Editing a nanobody against a Verrucomicrobiota plasmid stabilization protein

The target is a plasmid stabilization protein from Verrucomicrobiota: MKSQPVEYLERIEDDLLQAFDFYDSWLADGAEKFTEKFDDAIRWIEWNPELYPKKYRFYRRVILQRSYYAVYYVIEERVTTVVAVLDMRQEPKRIRQMLEARRKLLRAKRNQKWRR

The starting binder is a nanobody, numbered sequentially along its chain: QVQLQESGGGLVQPGGSLRLSCAASGDISRFKLLGWYRQSPGKQRELVATISRKDTKFHVYSVKGRFTISRENAKNAWYLQMNSLKPEDTGVYYCHAYPSPDSGSWGQGTQVTVSS

Predicted starting complex, target first:
């Protein structure tokens, strides 16, 4: 599998905030520790987008080591897009609904690009 | 409604430095995240860095170690220090405040060009 660049859906800001707040509440430098694991996962995703398995339709998931959080992403033609960063202890149905809502936002943005 | 204005962009050689500033017309301490995005020609706007209310900093992998986000609540401003600039950093840089009001919490952008 060829590497490709990683992009982030803008809604990732919500997810990062929740992760930061959670980890800072019980660990010294918790948000920084979370960020290190997140960055490591992104490096692997960029190197080989197919490294981690599909867990729902075409959404792939990597579980962050020593974390309840997972990175959800989709492989597109020329980029790999991080769609969500979520606490896995949520109900699976809520996670799936979140992923579908966010995918709609991503596809809407792509439909405006190719005009020329 | 808060208005945002970027400044500090320019033309710089590879390896150079620039410091971007975002000036806000109102109190920035109410936002959960403050951030920087960039957009290269023909690409979608992408996240570069965020800073939380608690000063937790997040930088995307491609800029980590080279760029540093910071803020001054008393001046209603936040900054992006960009060191070791590369041609791939070229683009229009936008500041962003989250959660966004209806009219959006985006600035108009400042051009950064890195070329020899």

All structures and binding outcomes here are computed predictions, not laboratory measurements.

Round 1 applies p.Phe58Leu and p.Tyr98Phe to the binder and performs about the same in silico, so the starting design remains the current lead. In CDR2, Phe58 rests against target Leu16, Thr35 and Phe38; leucine keeps these partners and adds target Phe20. In CDR3, removing the Tyr98 hydroxyl costs a hydrogen bond to target Asp14, but the ring still meets that residue and now its neighbour Glu13. Gains and losses may cancel.

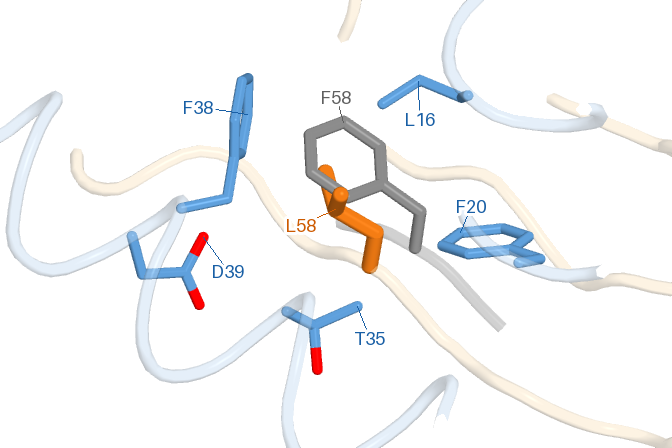
The p.Phe58Leu edit, with the old side chain gray, the new one orange, and target residues including Leu16, Phe20 and Phe38 blue. Here and below, any dashes link polar atoms that lie close in one sampled model; the discussion ignores those that don't recur across predictions.

Round 2 pairs p.Lys32Ile with p.Phe58Thr and underperforms in silico. The edits replace CDR1's Lys32, which lies against target Leu17, and the CDR2 ring beside target Leu16 and Phe38. The variant cannot be placed reliably, so its contacts are unknown. A small, polar threonine may cover that hydrophobic patch poorly, although either edit could be responsible.

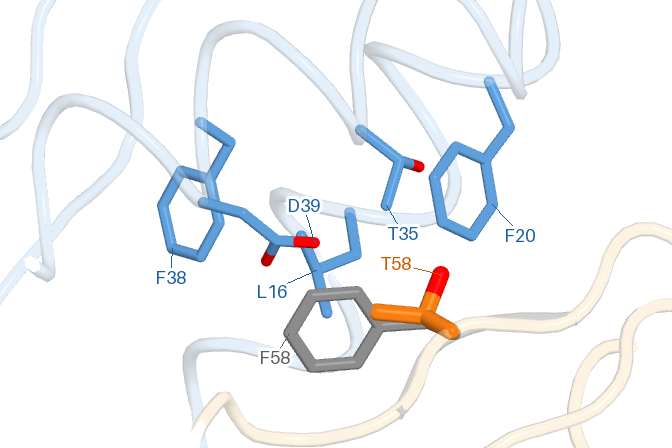
The p.Phe58Thr edit overlaid on the earlier pose, near target Leu16, Phe20 and Phe38.

In round 3, p.Lys32Asn, p.Phe58Tyr and p.Tyr98Phe are together expected to reduce affinity greatly. They shorten the side chain on target Leu17, add a hydroxyl to the ring facing target Leu16 and Phe38, and remove the one bonded to target Asp14. No dependable complex emerges. Burying an unpaired hydroxyl at binder position 58 is one possible cost.

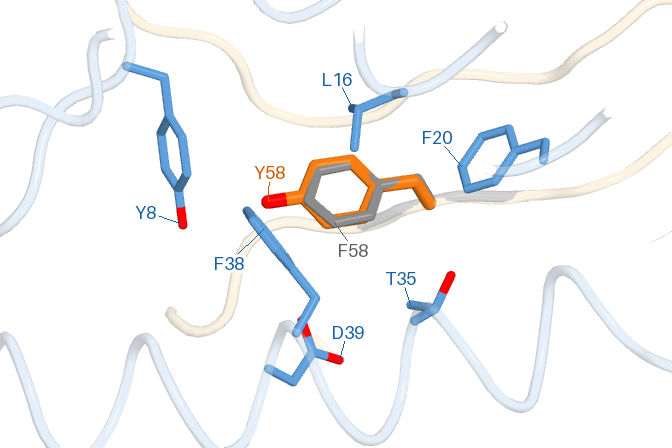
The p.Phe58Tyr edit overlaid on the earlier pose, near target Tyr8, Leu16, Phe20 and Phe38.

Round 4 tests p.Tyr98Lys alone, with little change in expected affinity, and the edit is not kept. A salt bridge to target Asp14 replaces the hydrogen bond, and the lysine also touches target Glu13. Positive charge suits this acidic stretch of helix, but binder Leu33 loses contact with target Leu17, perhaps offsetting any benefit.

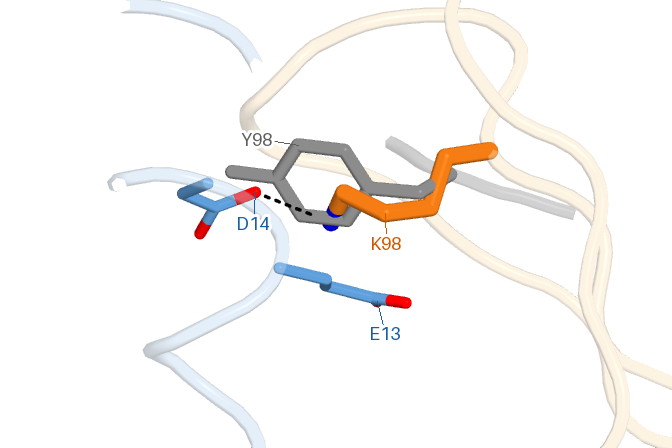
The p.Tyr98Lys edit beside target Glu13 and Asp14.

Round 5 combines p.Thr56Val and p.Phe58Tyr, and the pair underperforms in silico. Binder Thr56 contacts target Phe20 and Ala31; valine has a similar shape without the hydroxyl. The new arrangement is too uncertain to read. Tyrosine at binder position 58 has again accompanied a loss, which casts suspicion on it without isolating it.

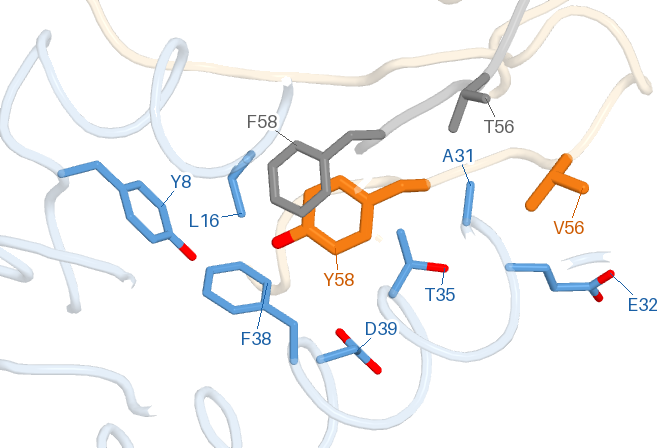
The p.Phe58Tyr and p.Thr56Val edits with target Leu16, Ala31, Thr35 and Phe38.

With p.Lys32Gln and p.Tyr98Lys, round 6 roughly matches the current lead in silico and does not replace it. Binder Lys98 again trades the hydrogen bond to target Asp14 for a salt bridge. Binder Gln32 lies against target Leu17 as lysine did, suggesting that this contact needs no positive charge.

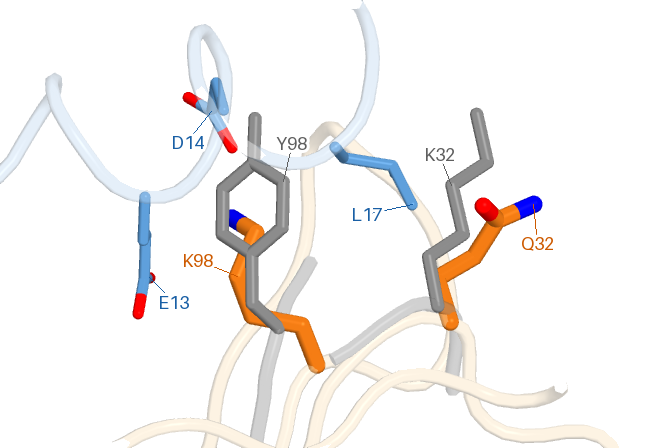
The p.Tyr98Lys and p.Lys32Gln edits with target Glu13, Asp14 and Leu17.

Round 7 introduces p.Ser29Asn and p.Arg30Ser, outperforms the starting design in silico and becomes the current lead. Neither CDR1 position touches the target consistently, before or after. Elsewhere, the binder's framework Gln44 gains a hydrogen bond to the backbone of target Lys109, while binder Tyr98 loses its packing against target Asp14. The contacts offer no direct explanation for the gain.

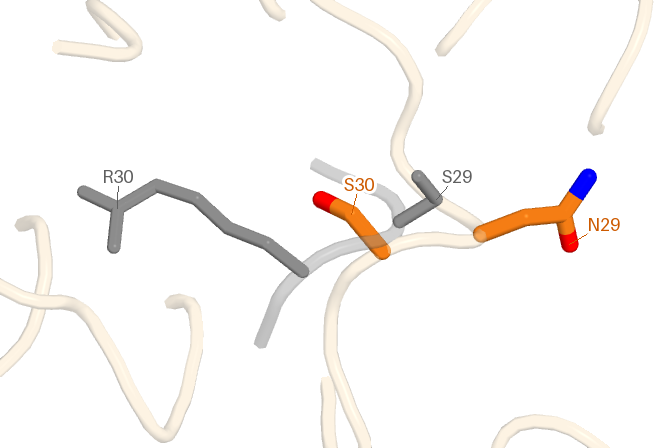
The p.Ser29Asn and p.Arg30Ser edits, with no target residue near enough to draw.

Round 8 brings p.Lys32Ile, p.Leu33Phe and p.Ser52Pro, and underperforms badly in silico. In the current lead, Lys32 and Leu33 both meet target Leu17, Leu33 also meets target Glu13, and Ser52 has no lasting contact. The variant has no trustworthy placement. Phenylalanine might crowd the target helix or proline might distort CDR2, but the effects cannot be separated.

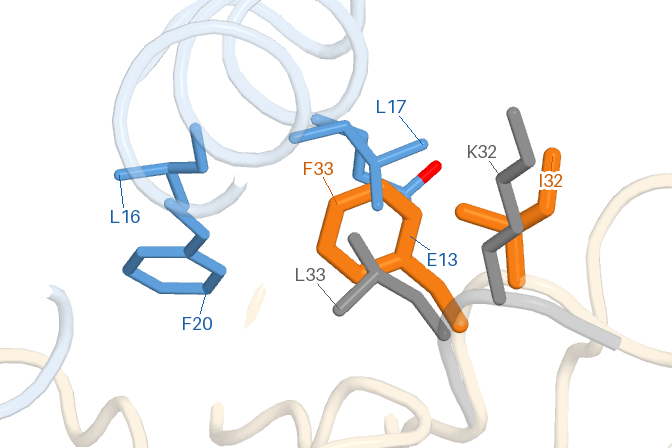
The p.Leu33Phe and p.Lys32Ile edits overlaid on the earlier pose, near target Glu13, Leu16, Leu17 and Phe20.

In round 9, p.Ser52Ala with p.Lys54Asn is expected to reduce affinity sharply. Binder Ser52 has no regular target partner and binder Lys54 only grazes target Asp24, so the old contacts hardly explain the loss, and the new ones cannot be assigned. The hydroxyl may support the loop's shape, or the positive charge may attract the acidic surface nearby.

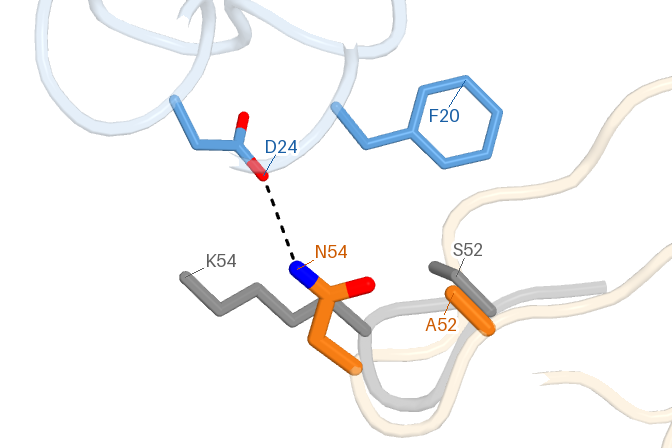
The p.Lys54Asn and p.Ser52Ala edits with target Phe20 and Asp24.

Round 10 makes the single edit p.Lys54Arg, which underperforms in silico. Arginine keeps the charge and brushes target Asp21 as well as Asp24. Other contacts shift: binder Phe58 gains target Phe20 and Thr35 but loses target Tyr8, and binder Tyr98 settles back against target Asp14. These changes do not clearly explain the result, but charge alone seems insufficient at this position.

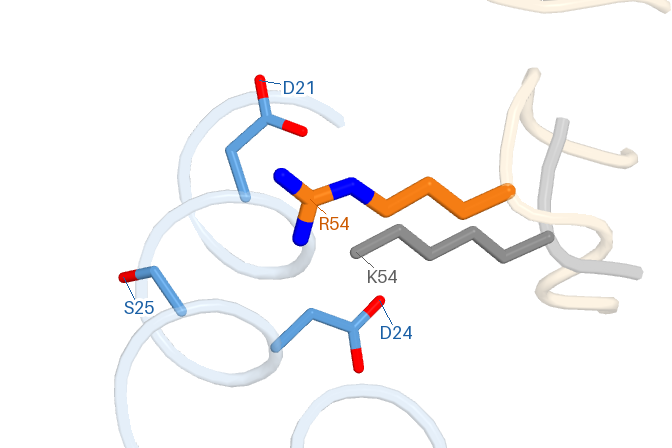
The p.Lys54Arg edit near target Asp21, Asp24 and Ser25.

Round 11 joins p.Asp55Gly, p.Thr56Asn and p.Tyr98Lys, a combination that is expected to enhance affinity and is carried forward. Binder Asn56 retains threonine's contacts with target Phe20 and Ala31 and adds a hydrogen bond to target Asp24. Binder Lys98 forms its salt bridge to target Asp14, and the unedited binder Lys54 gains one to target Asp21. Target Glu13 exchanges a hydrogen bond with binder His96 for one with binder Thr50.

Binder position 55 makes no steady contact in either form, but losing its negative charge may help CDR2 approach the acidic helix. Since p.Tyr98Lys alone changed little in round 4, the gain probably involves the CDR2 edits, though neither can be singled out.

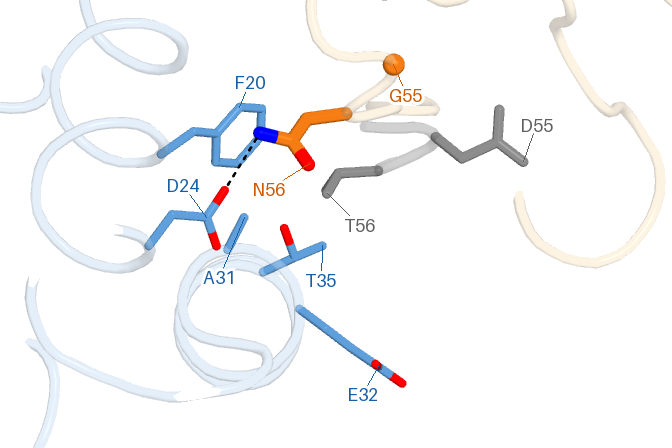
The p.Thr56Asn and p.Asp55Gly edits with target Phe20, Asp24 and Ala31.

In round 12, p.Pro101Arg with p.Asp102Leu underperforms by a wide margin in silico. In the current lead, Pro101 rests on target Asp14 and hydrogen-bonds through its backbone to target Arg11, with which binder Asp102 forms a salt bridge. Neither replacement holds a target contact, and the bond between binder Thr50 and target Glu13 also disappears. This part of CDR3 appears to lose its anchorage, possibly aggravated by repulsion between the arginines.

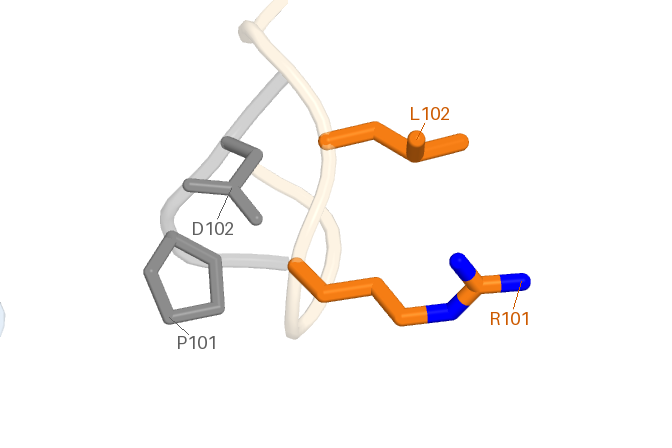
The p.Pro101Arg and p.Asp102Leu edits, with the old binder overlaid on the new pose and no target residue near enough to draw.

Round 13 tests p.Ser52Thr, which outperforms the current lead in silico and is kept. The binder's serine only skimmed target Leu17, whereas threonine sits against both target Leu17 and Phe20. The added methyl group probably fills a small hydrophobic gap while the hydroxyl is preserved. Because the edit comes alone, the gain can be assigned to it.

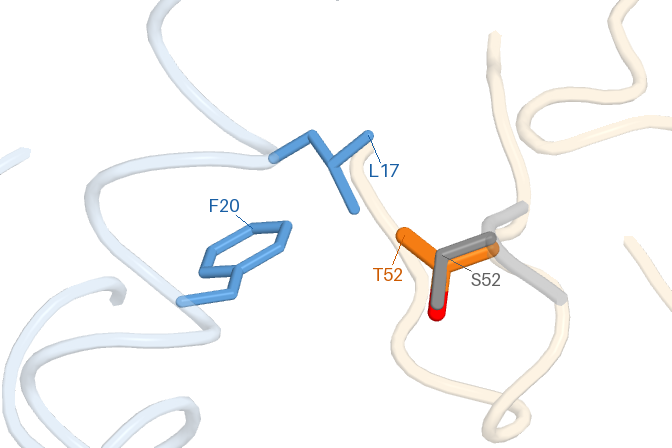
The p.Ser52Thr edit beside target Leu17 and Phe20.

The edit in round 14, p.Pro101Leu, is expected to reduce affinity. Leucine touches target Asp14 as proline did, but binder Leu33 loses its packing against that residue, and binder Thr50 its packing against target Glu13. Proline restricts the backbone, so it may hold CDR3 in a shape that seats these other residues.

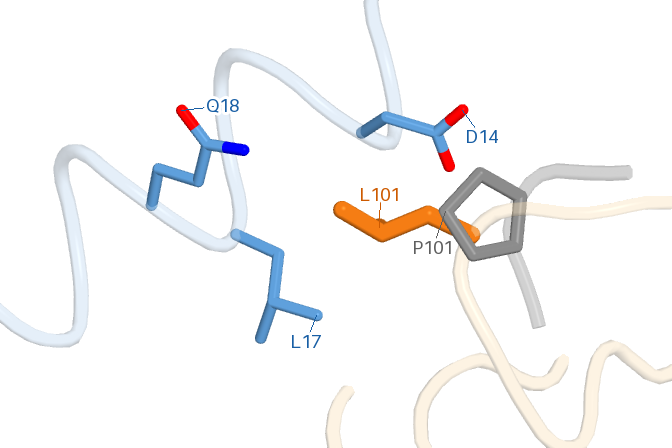
The p.Pro101Leu edit with target Asp14, Leu17 and Gln18.

Round 15 applies p.Lys32Asn, p.Ser103Asp and p.Gly104Ser; expected affinity is about unchanged, and the current lead stays. Binder Asn32 preserves the contact with target Leu17, and the two CDR3 positions remain without steady partners. Binder Trp106 gains contact with target Glu10 while binder Pro101 leaves target Asp14. Asparagine's tolerance here hints that it was not the main problem in round 3.

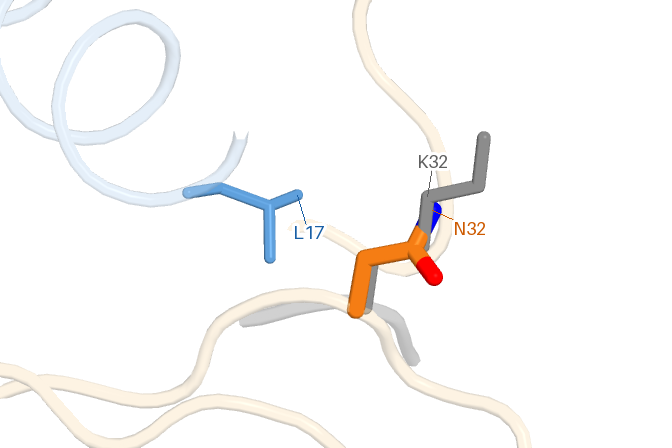
The p.Lys32Asn edit beside target Leu17.

Round 16, with p.Lys32Asp, p.Leu33Phe and p.Phe58Leu, underperforms heavily in silico. Binder Asp32 still touches target Leu17 but brings negative charge to an acidic helix. Target Asp14 loses contact with binder positions 33 and 101, although it gains a hydrogen bond from binder Ser100. Binder Leu58 keeps target Leu16 and Phe38 but misses target Tyr8 and Phe20. Leucine was tolerated there in round 1, so the charge reversal or the larger residue at 33 may matter more.

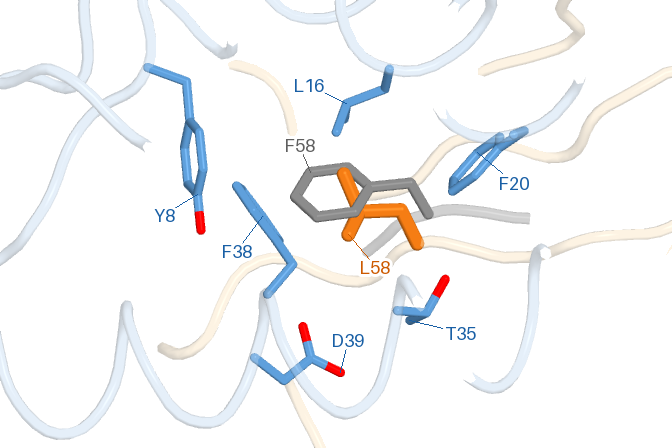
The p.Phe58Leu edit with target Tyr8, Leu16, Phe20 and Phe38.

In round 17, p.Leu33His and p.Thr52Phe are expected to reduce affinity markedly. Binder His33 hydrogen-bonds to target Asp14 but gives up leucine's hydrophobic contact with target Leu17. Binder Phe52 keeps threonine's partners and reaches target Glu13, yet binder Asn56 loses target Ala31 and binder Pro101 loses target Asp14. The two rings may be too bulky to let the surrounding loops sit closely.

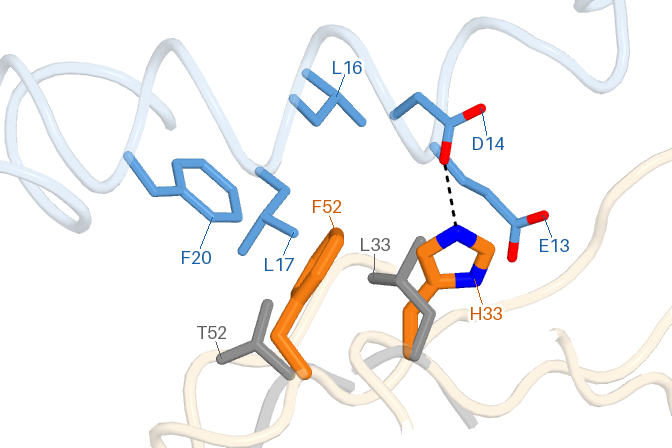
The p.Thr52Phe and p.Leu33His edits with target Glu13, Asp14, Leu17 and Phe20.

The best design overall comes from round 13 and far outperforms the start in silico. It carries p.Ser29Asn, p.Arg30Ser, p.Ser52Thr, p.Asp55Gly, p.Thr56Asn and p.Tyr98Lys, and its interface is predicted with confidence.

Its sequence is: QVQLQESGGGLVQPGGSLRLSCAASGDINSFKLLGWYRQSPGKQRELVATITRKGNKFHVYSVKGRFTISRENAKNAWYLQMNSLKPEDTGVYYCHAKPSPDSGSWGQGTQVTVSS

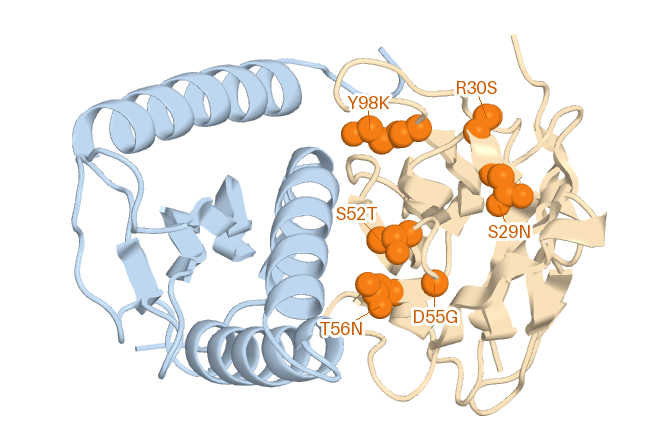
The whole final complex, with the target pale blue, the binder pale orange and side chains that differ from the start as orange spheres.

Against this target, the predictions favor closely fitted hydrophobic contacts bordered by partners for acidic residues. Binder Phe58 covers target Tyr8, Leu16, Phe20 and Phe38, while binder Leu33 and a compact Thr52 meet target Leu17. Lysines at binder positions 54 and 98 pair with target Asp21 and Asp14, binder Asn56 bonds to target Asp24, and binder position 32 accepts lysine or a neutral amide. In CDR3, the predictions favor keeping Pro101 and, less certainly, Asp102. Unedited residues also carry the modelled interface: binder Tyr37 and Thr50 bond to target Glu13, binder Gln44 to target Lys109 and Arg110, and binder Lys64 pairs with target Asp39.

On the binder, the predictions most directly disfavor arginine at 54 and leucine at 101. With less certainty, because the edits came in groups, they also argue against isoleucine or aspartate at 32, rings at 33, proline, alanine or phenylalanine at 52, a neutral residue at 54, and hydroxyl-bearing side chains at 58.